Scientist: The target is rat extracellular superoxide dismutase [Cu-Zn]: SVTWTMSDTGESGVDLADRLDLVEKIGDTHSKDLEIWMELGKQREADAREMHAVCRVQPSAMLPPDQPQITGLVLFRQLGPSSRLEASFNLEGFPAEQNTSNHAIHVHEFGDLSQGCESTGPHYNPLGVPHPQHPGDFGNFVVRDGRLWKHRMGLATSLAGPHSILGRAVVVHAGEDDLGKGGNQASVQNGNAGRRLACCVVGTSNSEAWESQTKERKKRRRESECKTT

The starting minibinder is: QSSSDDAEDEAELSRLYMQLDDAEDIDAEAANIRAILRVARGDREIVRELIHWIDAMGFSDKDERRLLRVIYREATQ

Structure prediction before any mutation:
Amino acid sequence: SVTWTMSDTGESGVDLADRLDLVEKIGDTHSKDLEIWMELGKQREADAREMHAVCRVQPSAMLPPDQPQITGLVLFRQLGPSSRLEASFNLEGFPAEQNTSNHAIHVHEFGDLSQGCESTGPHYNPLGVPHPQHPGDFGNFVVRDGRLWKHRMGLATSLAGPHSILGRAVVVHAGEDDLGKGGNQASVQNGNAGRRLACCVVGTSNSEAWESQTKERKKRRRESECKTT
Amino acid sequence: QSSSDDAEDEAELSRLYMQLDDAEDIDAEAANIRAILRVARGDREIVRELIHWIDAMGFSDKDERRLLRVIYREATQ
Repeated sequence: SVTWTMSDTGESGVDLADRLDLVEKIGDTHSKDLEIWMELGKQREADAREMHAVCRVQPSAMLPPDQPQITGLVLFRQLGPSSRLEASFNLEGFPAEQNTSNHAIHVHEFGDLSQGCESTGPHYNPLGVPHPQHPGDFGNFVVRDGRLWKHRMGLATSLAGPHSILGRAVVVHAGEDDLGKGGNQASVQNGNAGRRLACCVVGTSNSEAWESQTKERKKRRRESECKTT
Repeated sequence: QSSSDDAEDEAELSRLYMQLDDAEDIDAEAANIRAILRVARGDREIVRELIHWIDAMGFSDKDERRLLRVIYREATQ
């Protein structure tokens, strides 16, 4: 059901699809109507099927001490079981010899950290397809001055169902993924991305970390706009 | 049922999501959202995902309104 306001009758609150339907029924992008729709979007009521996950990245326990010590968080949000996955990467400790560098990040089959990142196994490939078509092949990330803060939308992997990445590992690699174009067997298996520098096991979470990052991003944008006036 | 057309649409959506994720210009983001919704033919789940993505990105109120208006116009055509 759809309601415009909080209801004492116990009806579910307004979700974003219902808000879009309401805009269509009003029919026009009149300034006041659009402002109401945007305010309702900001007060989004969480879907009961919405899922969140967290992966606390730490350097591989098997990593030689002279290698980069990458740490940080990867956060996930999935709006419903059939939705594409969103991920937020906030990592630091990458090599900073150059202003920028490229690093591959993948989901690996096992959340087994008993031998650091080496025990996480191969890329997670529940569909039996070649690299880079694995759902967990997140690809290459541009790291700037040793830091990565990046949002990804539309990822094909999931927190739900038989191919869920919950309990599996996210692995940060030393090198760039050649995307299957390296001309050898390793390229179609793992992209020749090199040493596993850091990893984490994907665990369920509440929404607090995700909401905190969203709030910080809005604060930084607001501060930036005030300084330019 | 055209499975090759569906595969082409999925490949195009994947490219467009990468463009959306990599853009640093609000005009480019507006164009990327428009392109995604045209390939998706107004799929309501993708519309919903984009609305939530806009919120997560923390755009200014002005930019958020602009991007939401793009979604509204594409979804009502």

Colleague: All the structures and binding outcomes here are computed predictions, not measurements.

Scientist: The first variant combines Y17F, D55M and D61E. Binder Tyr17, in helix 1, rests against target Arg84, Met153 and Gly154. Our Asp55, in helix 3, forms a salt bridge with target Lys218, and our Asp61, in helix 4, has no lasting partner. If I dropped this variant, would I miss a better binder?

Colleague: Yes, it is predicted to bind slightly better and becomes the best design so far. Phe17 keeps the same neighbours, Met55 makes a backbone hydrogen bond with target Lys218, and Glu61 stays free. Shedding polar groups may suit these sites, but no single mutation can take the credit.

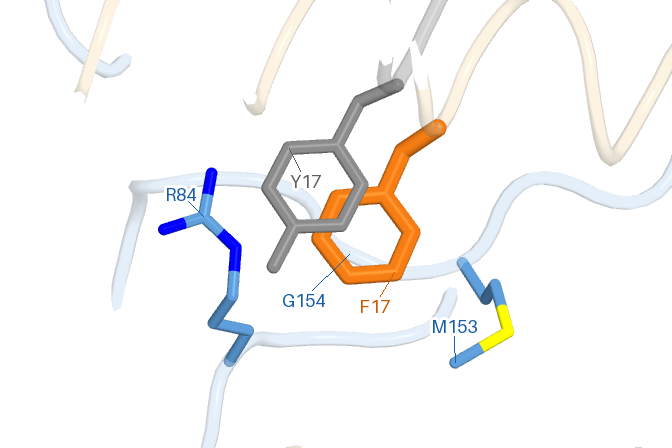
Y17F beside target Arg84, Met153 and Gly154, with the old side chain gray, the new one orange and target residues blue. Only one of the repeated predictions is pictured each time, with dashes for its possible hydrogen bonds; the text counts only contacts that most of the models share.

Scientist: Our Ile71, in helix 4, touches target Trp37. Assuming I71V were built on that design, would it bind better?

Colleague: Probably not; they are predicted to be even, so Ile71 stays. Valine still reaches the tryptophan, suggesting that the extra carbon is dispensable.

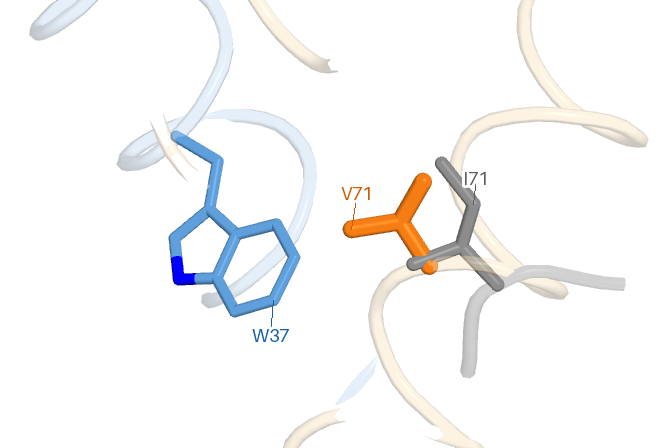
I71V beside target Trp37.

Scientist: Would I regret ordering V47W, L68T and T76E together? Our Val47, in helix 3, grazes target Trp37. In helix 4, Leu68 meets target Met38 and Thr76 has no regular contact.

Colleague: Probably; predicted binding gets worse. Trp47 reaches target His30 and Leu34, and Thr68 keeps its methionine neighbour. Glu76 hydrogen-bonds to target Ser31 but lies near target Asp28. Charge repulsion or the loss of leucine's hydrophobic bulk could be responsible.

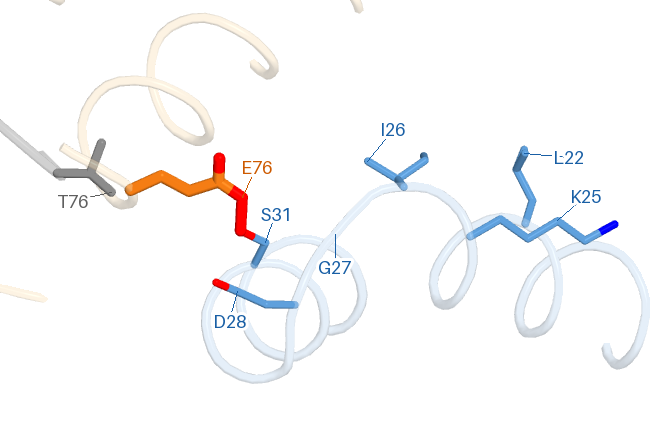
T76E with target residues including Asp28 and Ser31.

Scientist: Our Asp21, in helix 1, lies against target Arg152 and makes hydrogen bonds involving backbone atoms with target Lys150 and Met153. Judge D21N: does binding drop?

Colleague: No, predicted binding climbs, making this the best design so far. Asn21 keeps all those contacts, so they don't explain the gain. A neutral amide may be easier to bury against the target's strand than a charged carboxylate.

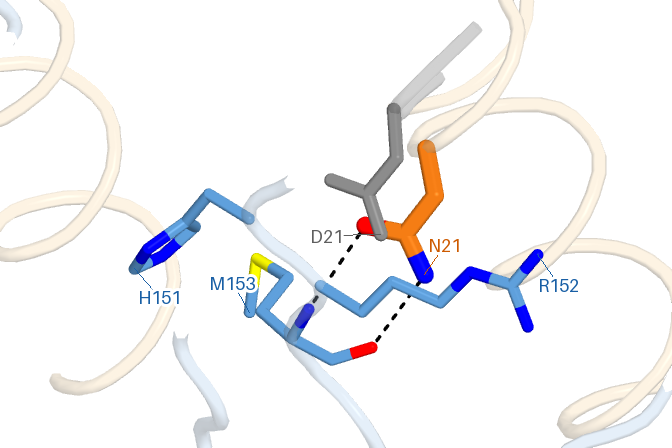
D21N beside target His151, Arg152 and Met153.

Scientist: Our Glu64, in helix 4, just brushes target Met38. Weaker or stronger with E64L?

Colleague: Neither, by prediction, so Glu64 stays. Leucine settles against the methionine, but binder contacts with target Met153, Leu79 and His151 are lost elsewhere, perhaps cancelling the benefit.

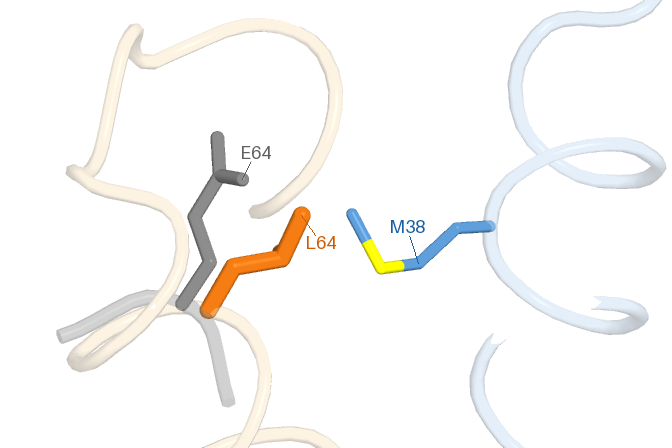
E64L beside target Met38.

Scientist: Next come E45N, M57Q and I71V. In helix 3, our Glu45 hydrogen-bonds to target Ser83, while our Met57 touches target His151 and Arg217 and has a backbone hydrogen bond with Arg221. Our Ile71 meets target Trp37. Would skipping this variant cost me a better binder?

Colleague: No, it is expected to bind about the same. Asn45 and Val71 make only faint contacts, while Gln57 keeps the backbone bond and hydrogen-bonds to target His151. Gains and losses may balance.

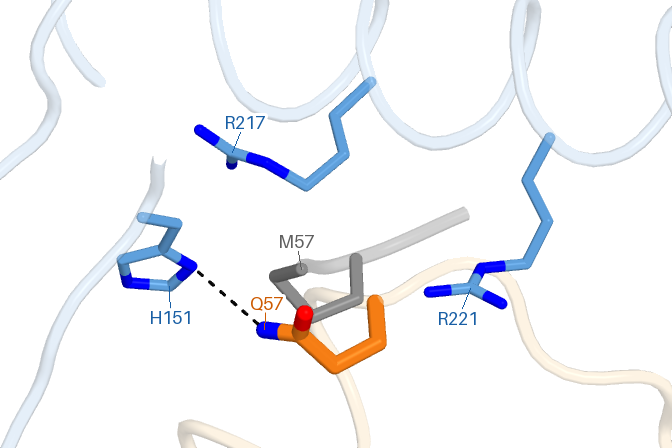
M57Q beside target His151, Arg217 and Arg221.

Scientist: Our Ile51, in helix 3, and Ile71 both lean on target Trp37, which our Ala75 in helix 4 only skims. Would a variant with I51M, I71W and A75W beat the best design so far?

Colleague: Probably not; it is predicted to fall short. Met51 keeps that contact, but Trp71 meets target Leu16 and Leu20, and Trp75 meets target Gly13, Leu16 and Ala17. The binder moves, and its Arg65 loses a salt bridge to target Glu35. The added bulk may displace helix 4.

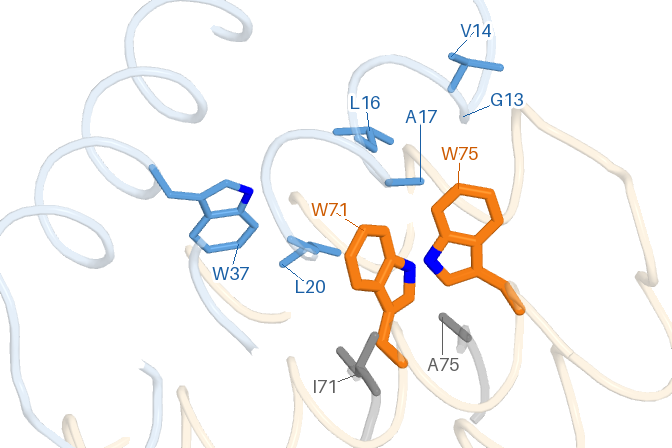
A75W and I71W with target Gly13, Leu16, Ala17, Leu20 and Trp37.

Scientist: Our Arg44, in helix 3, forms salt bridges with target Asp21 and Glu24. Would I regret ordering R44P with E45N and M57Q, which again alter the residues facing target Ser83 and His151?

Colleague: Not really; predicted binding is about unchanged, and nothing carries forward. Pro44 loses the bridges, Asn45 hardly reaches the target, and Gln57 again hydrogen-bonds to target His151. Those bridges appear dispensable in this combination.

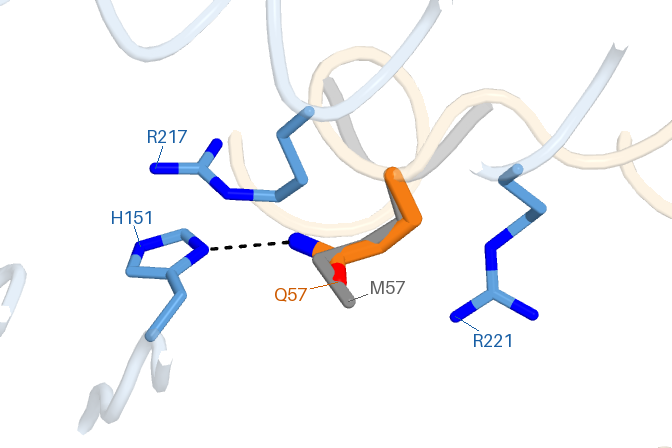
M57Q with target His151, Arg217 and Arg221.

Scientist: Judge A56Q, F59W and A75W together. Our Ala56, in helix 3, lightly touches target Thr214, Arg217 and Lys218. Our loop residue Phe59 rests on target Arg221, and our Ala75 skims target Trp37. Does binding drop?

Colleague: No, it holds steady in the prediction, so the design stays as it is. Gln56 hydrogen-bonds to target Arg77, Glu86, His151 and Trp210, Trp59 keeps the arginine contact, and Trp75 finds target Leu40. Hydrophobic contacts lost at target Trp37 and Met38 may offset the new bonds.

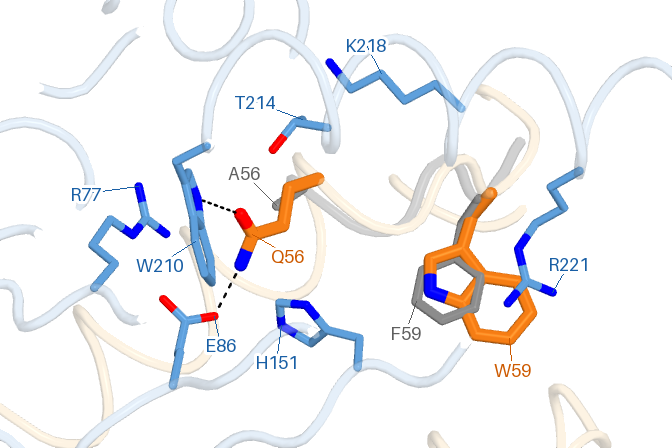
A56Q and F59W with target Arg77, Glu86, His151, Trp210 and Arg221.

Scientist: Weaker or stronger with F17Y, N21D and H52Y? Our Phe17 covers target Arg84, Met153 and Gly154, our Asn21 bonds to target Lys150 and Met153, and our His52, in helix 3, touches target Leu79.

Colleague: Weaker, by prediction. Tyr17 and Asp21 keep their contacts, with Asp21 adding a salt bridge to target Arg152, and Tyr52 spreads across target Leu16, Arg44 and Leu79. Undoing D21N plausibly contributes despite that bridge, though the other mutations may too.

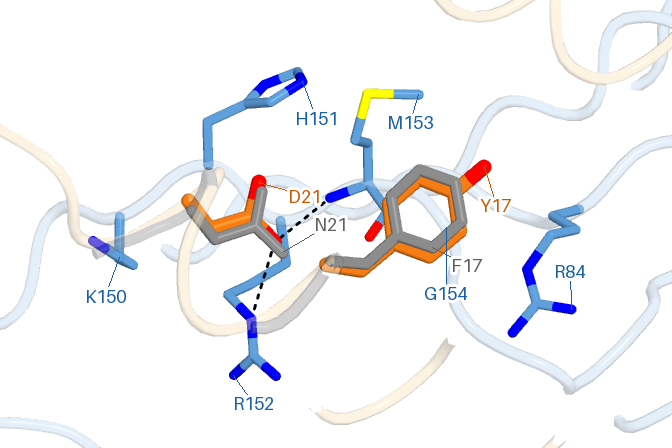
N21D and F17Y with target Arg84 and Lys150 through Gly154.

Scientist: Another variant joins N21D with M18L and A56E. In helix 1, our Met18 and Asn21 both touch target Arg152, while our Ala56 grazes target Thr214, Arg217 and Lys218. Would leaving it out mean missing a better binder?

Colleague: No, modelled binding is about the same. Leu18 and Asp21 still meet target Arg152, and Glu56 forms salt bridges with target Arg44 and Arg77, although target Glu86 is close. Those bridges might compensate for losing Asn21, but their effect isn't isolated.

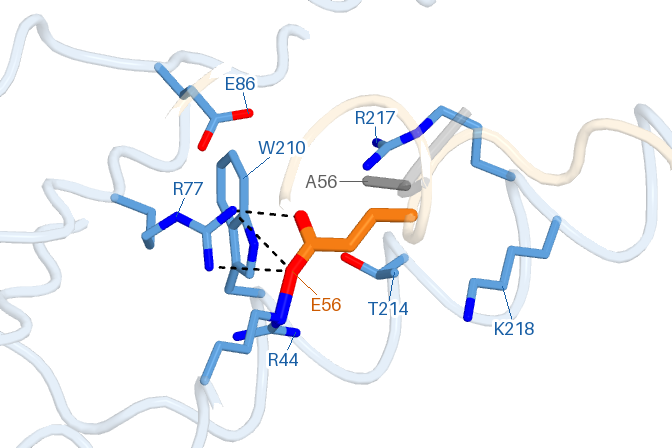
A56E with target Arg44, Arg77, Glu86 and Thr214.

Scientist: Suppose L13E, E49Y and R65K were built together. Our Leu13, in helix 1, brushes target Arg84. Our Glu49, in helix 3, hydrogen-bonds to that arginine's backbone and touches target Leu79 and Ser83. Our Arg65, in helix 4, meets target Glu35 and Met38. Would this variant come out ahead?

Colleague: It is predicted to fall far short. Glu13 pairs with target Arg84, but Tyr49 bonds instead to the backbone of target Leu85 and Gly154, and Lys65 moves to target Val2 and Ile26. Our Glu10 and Asp22 lose their salt bridges to target Arg84 and Lys150. The bulky tyrosine may force a poorer fit, though it can't be blamed alone.

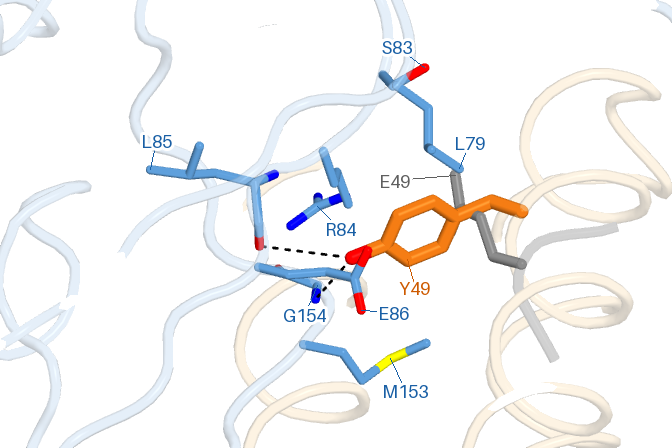
E49Y with target Leu79, Ser83 through Glu86, Met153 and Gly154.

Scientist: Our Trp53, in helix 3, sits against target Met153. Is W53F something I'd regret ordering?

Colleague: A little; predicted binding is slightly worse. Phe53 keeps that contact and adds target His151, but contacts with target Arg152, Leu79 and Met38 slip elsewhere. The larger ring may support the surrounding interface better.

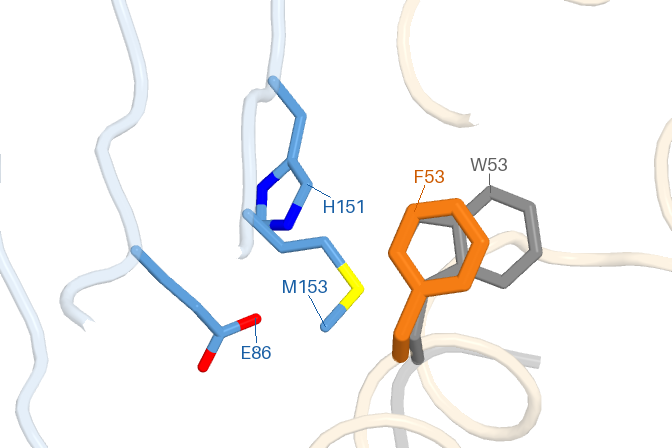
W53F beside target Glu86, His151 and Met153.

Scientist: Judge F17Y, V47R and R65K. Our Phe17 lies over target Arg84, Met153 and Gly154, our Val47 now grazes target Glu24, and our Arg65 meets target Glu35 and Met38. Does binding fall?

Colleague: No, computed binding holds steady, and none is adopted. Tyr17 and Lys65 preserve the old contacts, while Arg47 gains a salt bridge to target Glu24. Lysine therefore seems tolerable at position 65, which points suspicion for the earlier large loss toward E49Y or L13E.

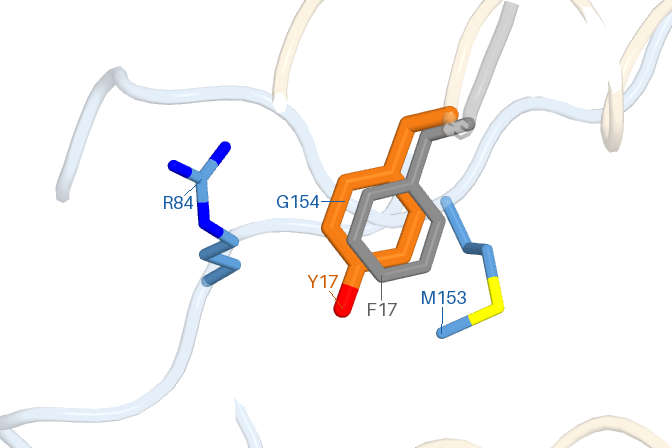
F17Y beside target Arg84, Met153 and Gly154.

Scientist: Now take S14N, D25T and H52V. Our Ser14, in helix 1, scarcely reaches target Arg84, our loop residue Asp25 has no stable partner, and our His52 touches target Leu79. Weaker or stronger?

Colleague: Slightly stronger in the prediction, and this becomes the best design so far. Asn14 hydrogen-bonds to target Arg84, Thr25 stays free, and Val52 keeps the leucine contact. The new bond could help, as could placing a compact hydrophobic residue against leucine, but their shares are unknown.

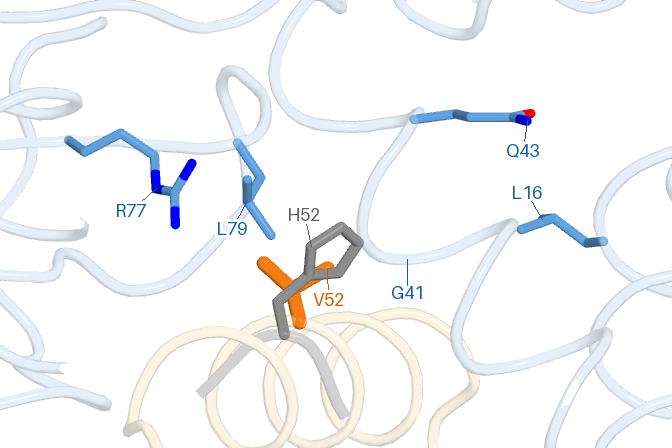
H52V with target Leu16, Gly41, Gln43, Arg77 and Leu79.

Scientist: Our Met57 still touches target His151 and Arg217, with a backbone hydrogen bond to Arg221. If I cut M57Y from the panel, do I miss a better binder?

Colleague: No, drop it; predicted binding declines slightly. Tyr57 lies against target His151 and Arg221, but the backbone bond goes, and our Phe59 loses its hold on that arginine. A rigid ring may fit here less easily than flexible methionine or glutamine.

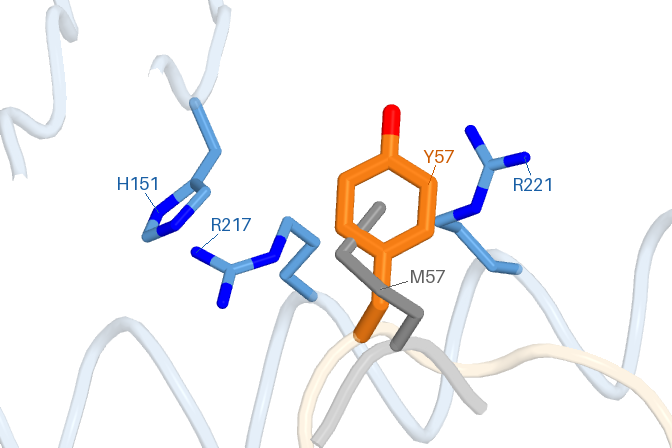
M57Y beside target His151, Arg217 and Arg221.

Scientist: Our Met18 now only brushes target Arg152. If M18A were built, would it beat the best design so far?

Colleague: Probably not; they are modelled as even, so Met18 remains. Alanine makes no lasting contact, suggesting that this side chain contributes little.

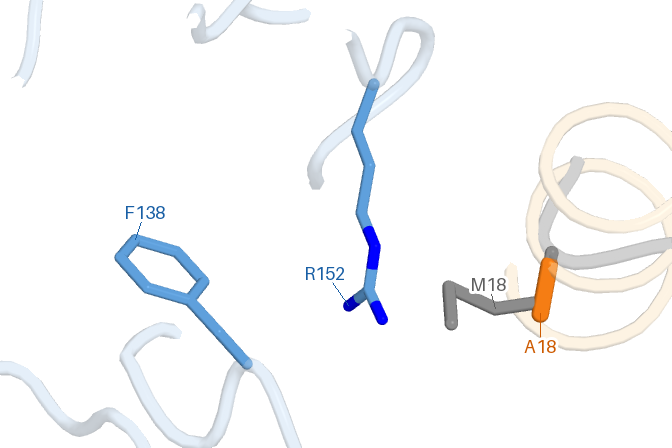
M18A with target Phe138 and Arg152.

Scientist: Would I regret ordering N21Y, M55Y and R65A? Our Asn21 bonds to target Lys150 and Met153, our Met55 touches target Met38 and bonds to Lys218, and our Arg65 pairs with target Glu35.

Colleague: Probably; predicted binding is far worse. Tyr21 keeps target Arg152 and Met153 but loses the Lys150 bond. Tyr55 meets target Met38, Gly41 and Lys42 without the Lys218 bond, and Ala65 cannot form a salt bridge. The binder repositions, and its Asp22 also lets go of target Lys150. Losing several polar anchors together is a likely cause.

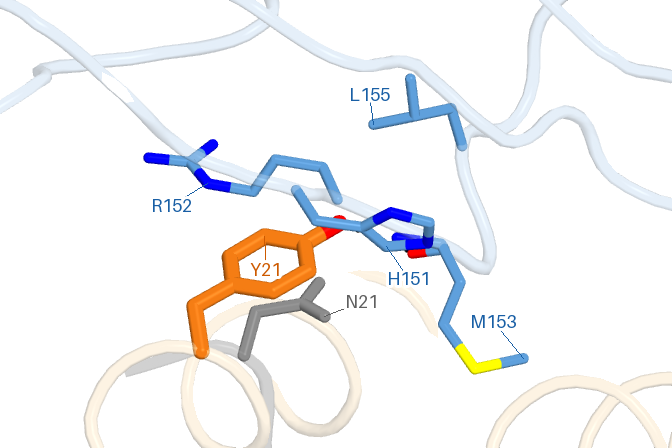
N21Y beside target His151, Arg152, Met153 and Leu155.

Scientist: Judge R44V, I51V and A56Q. Our Arg44 now rests on target Ala17, our Ile51 grazes target Trp37, and our Ala56 skims target Thr214, Arg217 and Lys218. Does binding drop?

Colleague: No, it is expected to hold steady, so the design is unchanged. Val44 just reaches target Thr3, Val51 sits against target Trp37, and Gln56 hydrogen-bonds to target Arg77 and Glu86. Those bonds may only repay the cost of taking polar groups out of water.

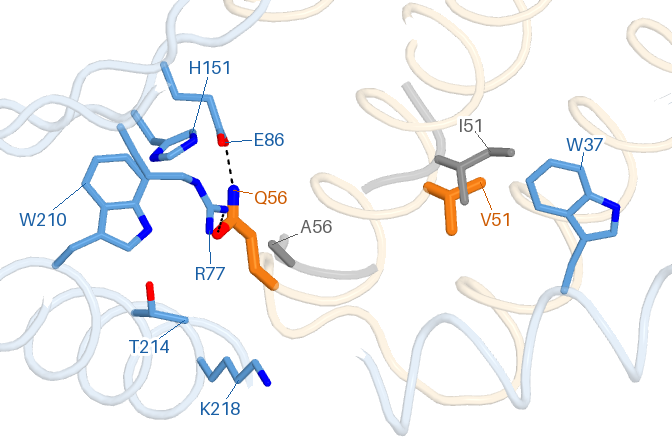
A56Q and I51V with target residues including Trp37, Arg77 and Glu86.

Scientist: Which design is best overall?

Colleague: The one carrying S14N, Y17F, D21N, D25T, H52V, D55M and D61E. It is predicted to bind far better than the start, with a confidently modelled interface. Its sequence is: QSSSDDAEDEAELNRLFMQLNDAETIDAEAANIRAILRVARGDREIVRELIVWIMAMGFSEKDERRLLRVIYREATQ

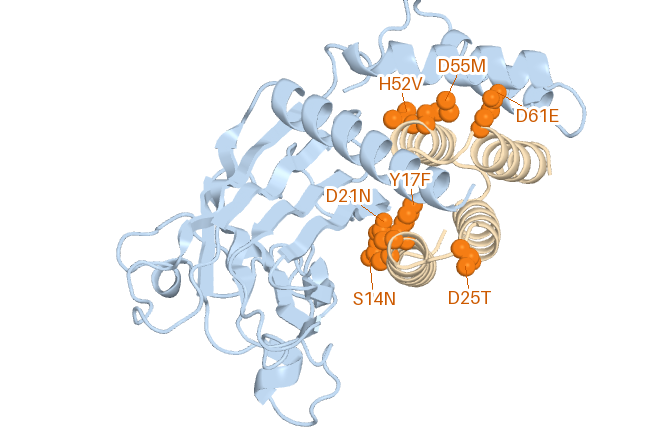
The final complex, with the target pale blue, the binder pale orange and side chains that differ from the start as orange spheres.

Scientist: So what does this target want from a binder?

Colleague: The predictions favor hydrophobic cover for target Met153, supplied by binder Phe17, Leu20, Leu50 and Trp53. Beside it, they prefer neutral asparagine to aspartate at binder position 21, the only gain traced to a single mutation. Further hydrophobic contacts place binder Val52 on target Leu79, and binder Met55 and Leu68 on target Met38. Our flexible Met57 and aromatic Phe59 engage target Arg221.

Polar anchors accompany these patches. Binder Glu10, Asn14 and Glu49 hold target Arg84, binder Asp22 pairs with target Lys150, and a positive side chain at binder position 65 meets target Glu35.

The predictions lean against shrinking binder Trp53 or putting tyrosine at position 57. They also disfavor combinations that put tryptophans at both 71 and 75 or an acid near target Asp28. The largest predicted losses come from variants that put tyrosine at binder position 21 or 49 and lose polar anchors, although both carry other mutations. Extra contacts often bring no predicted gain when established ones are given up.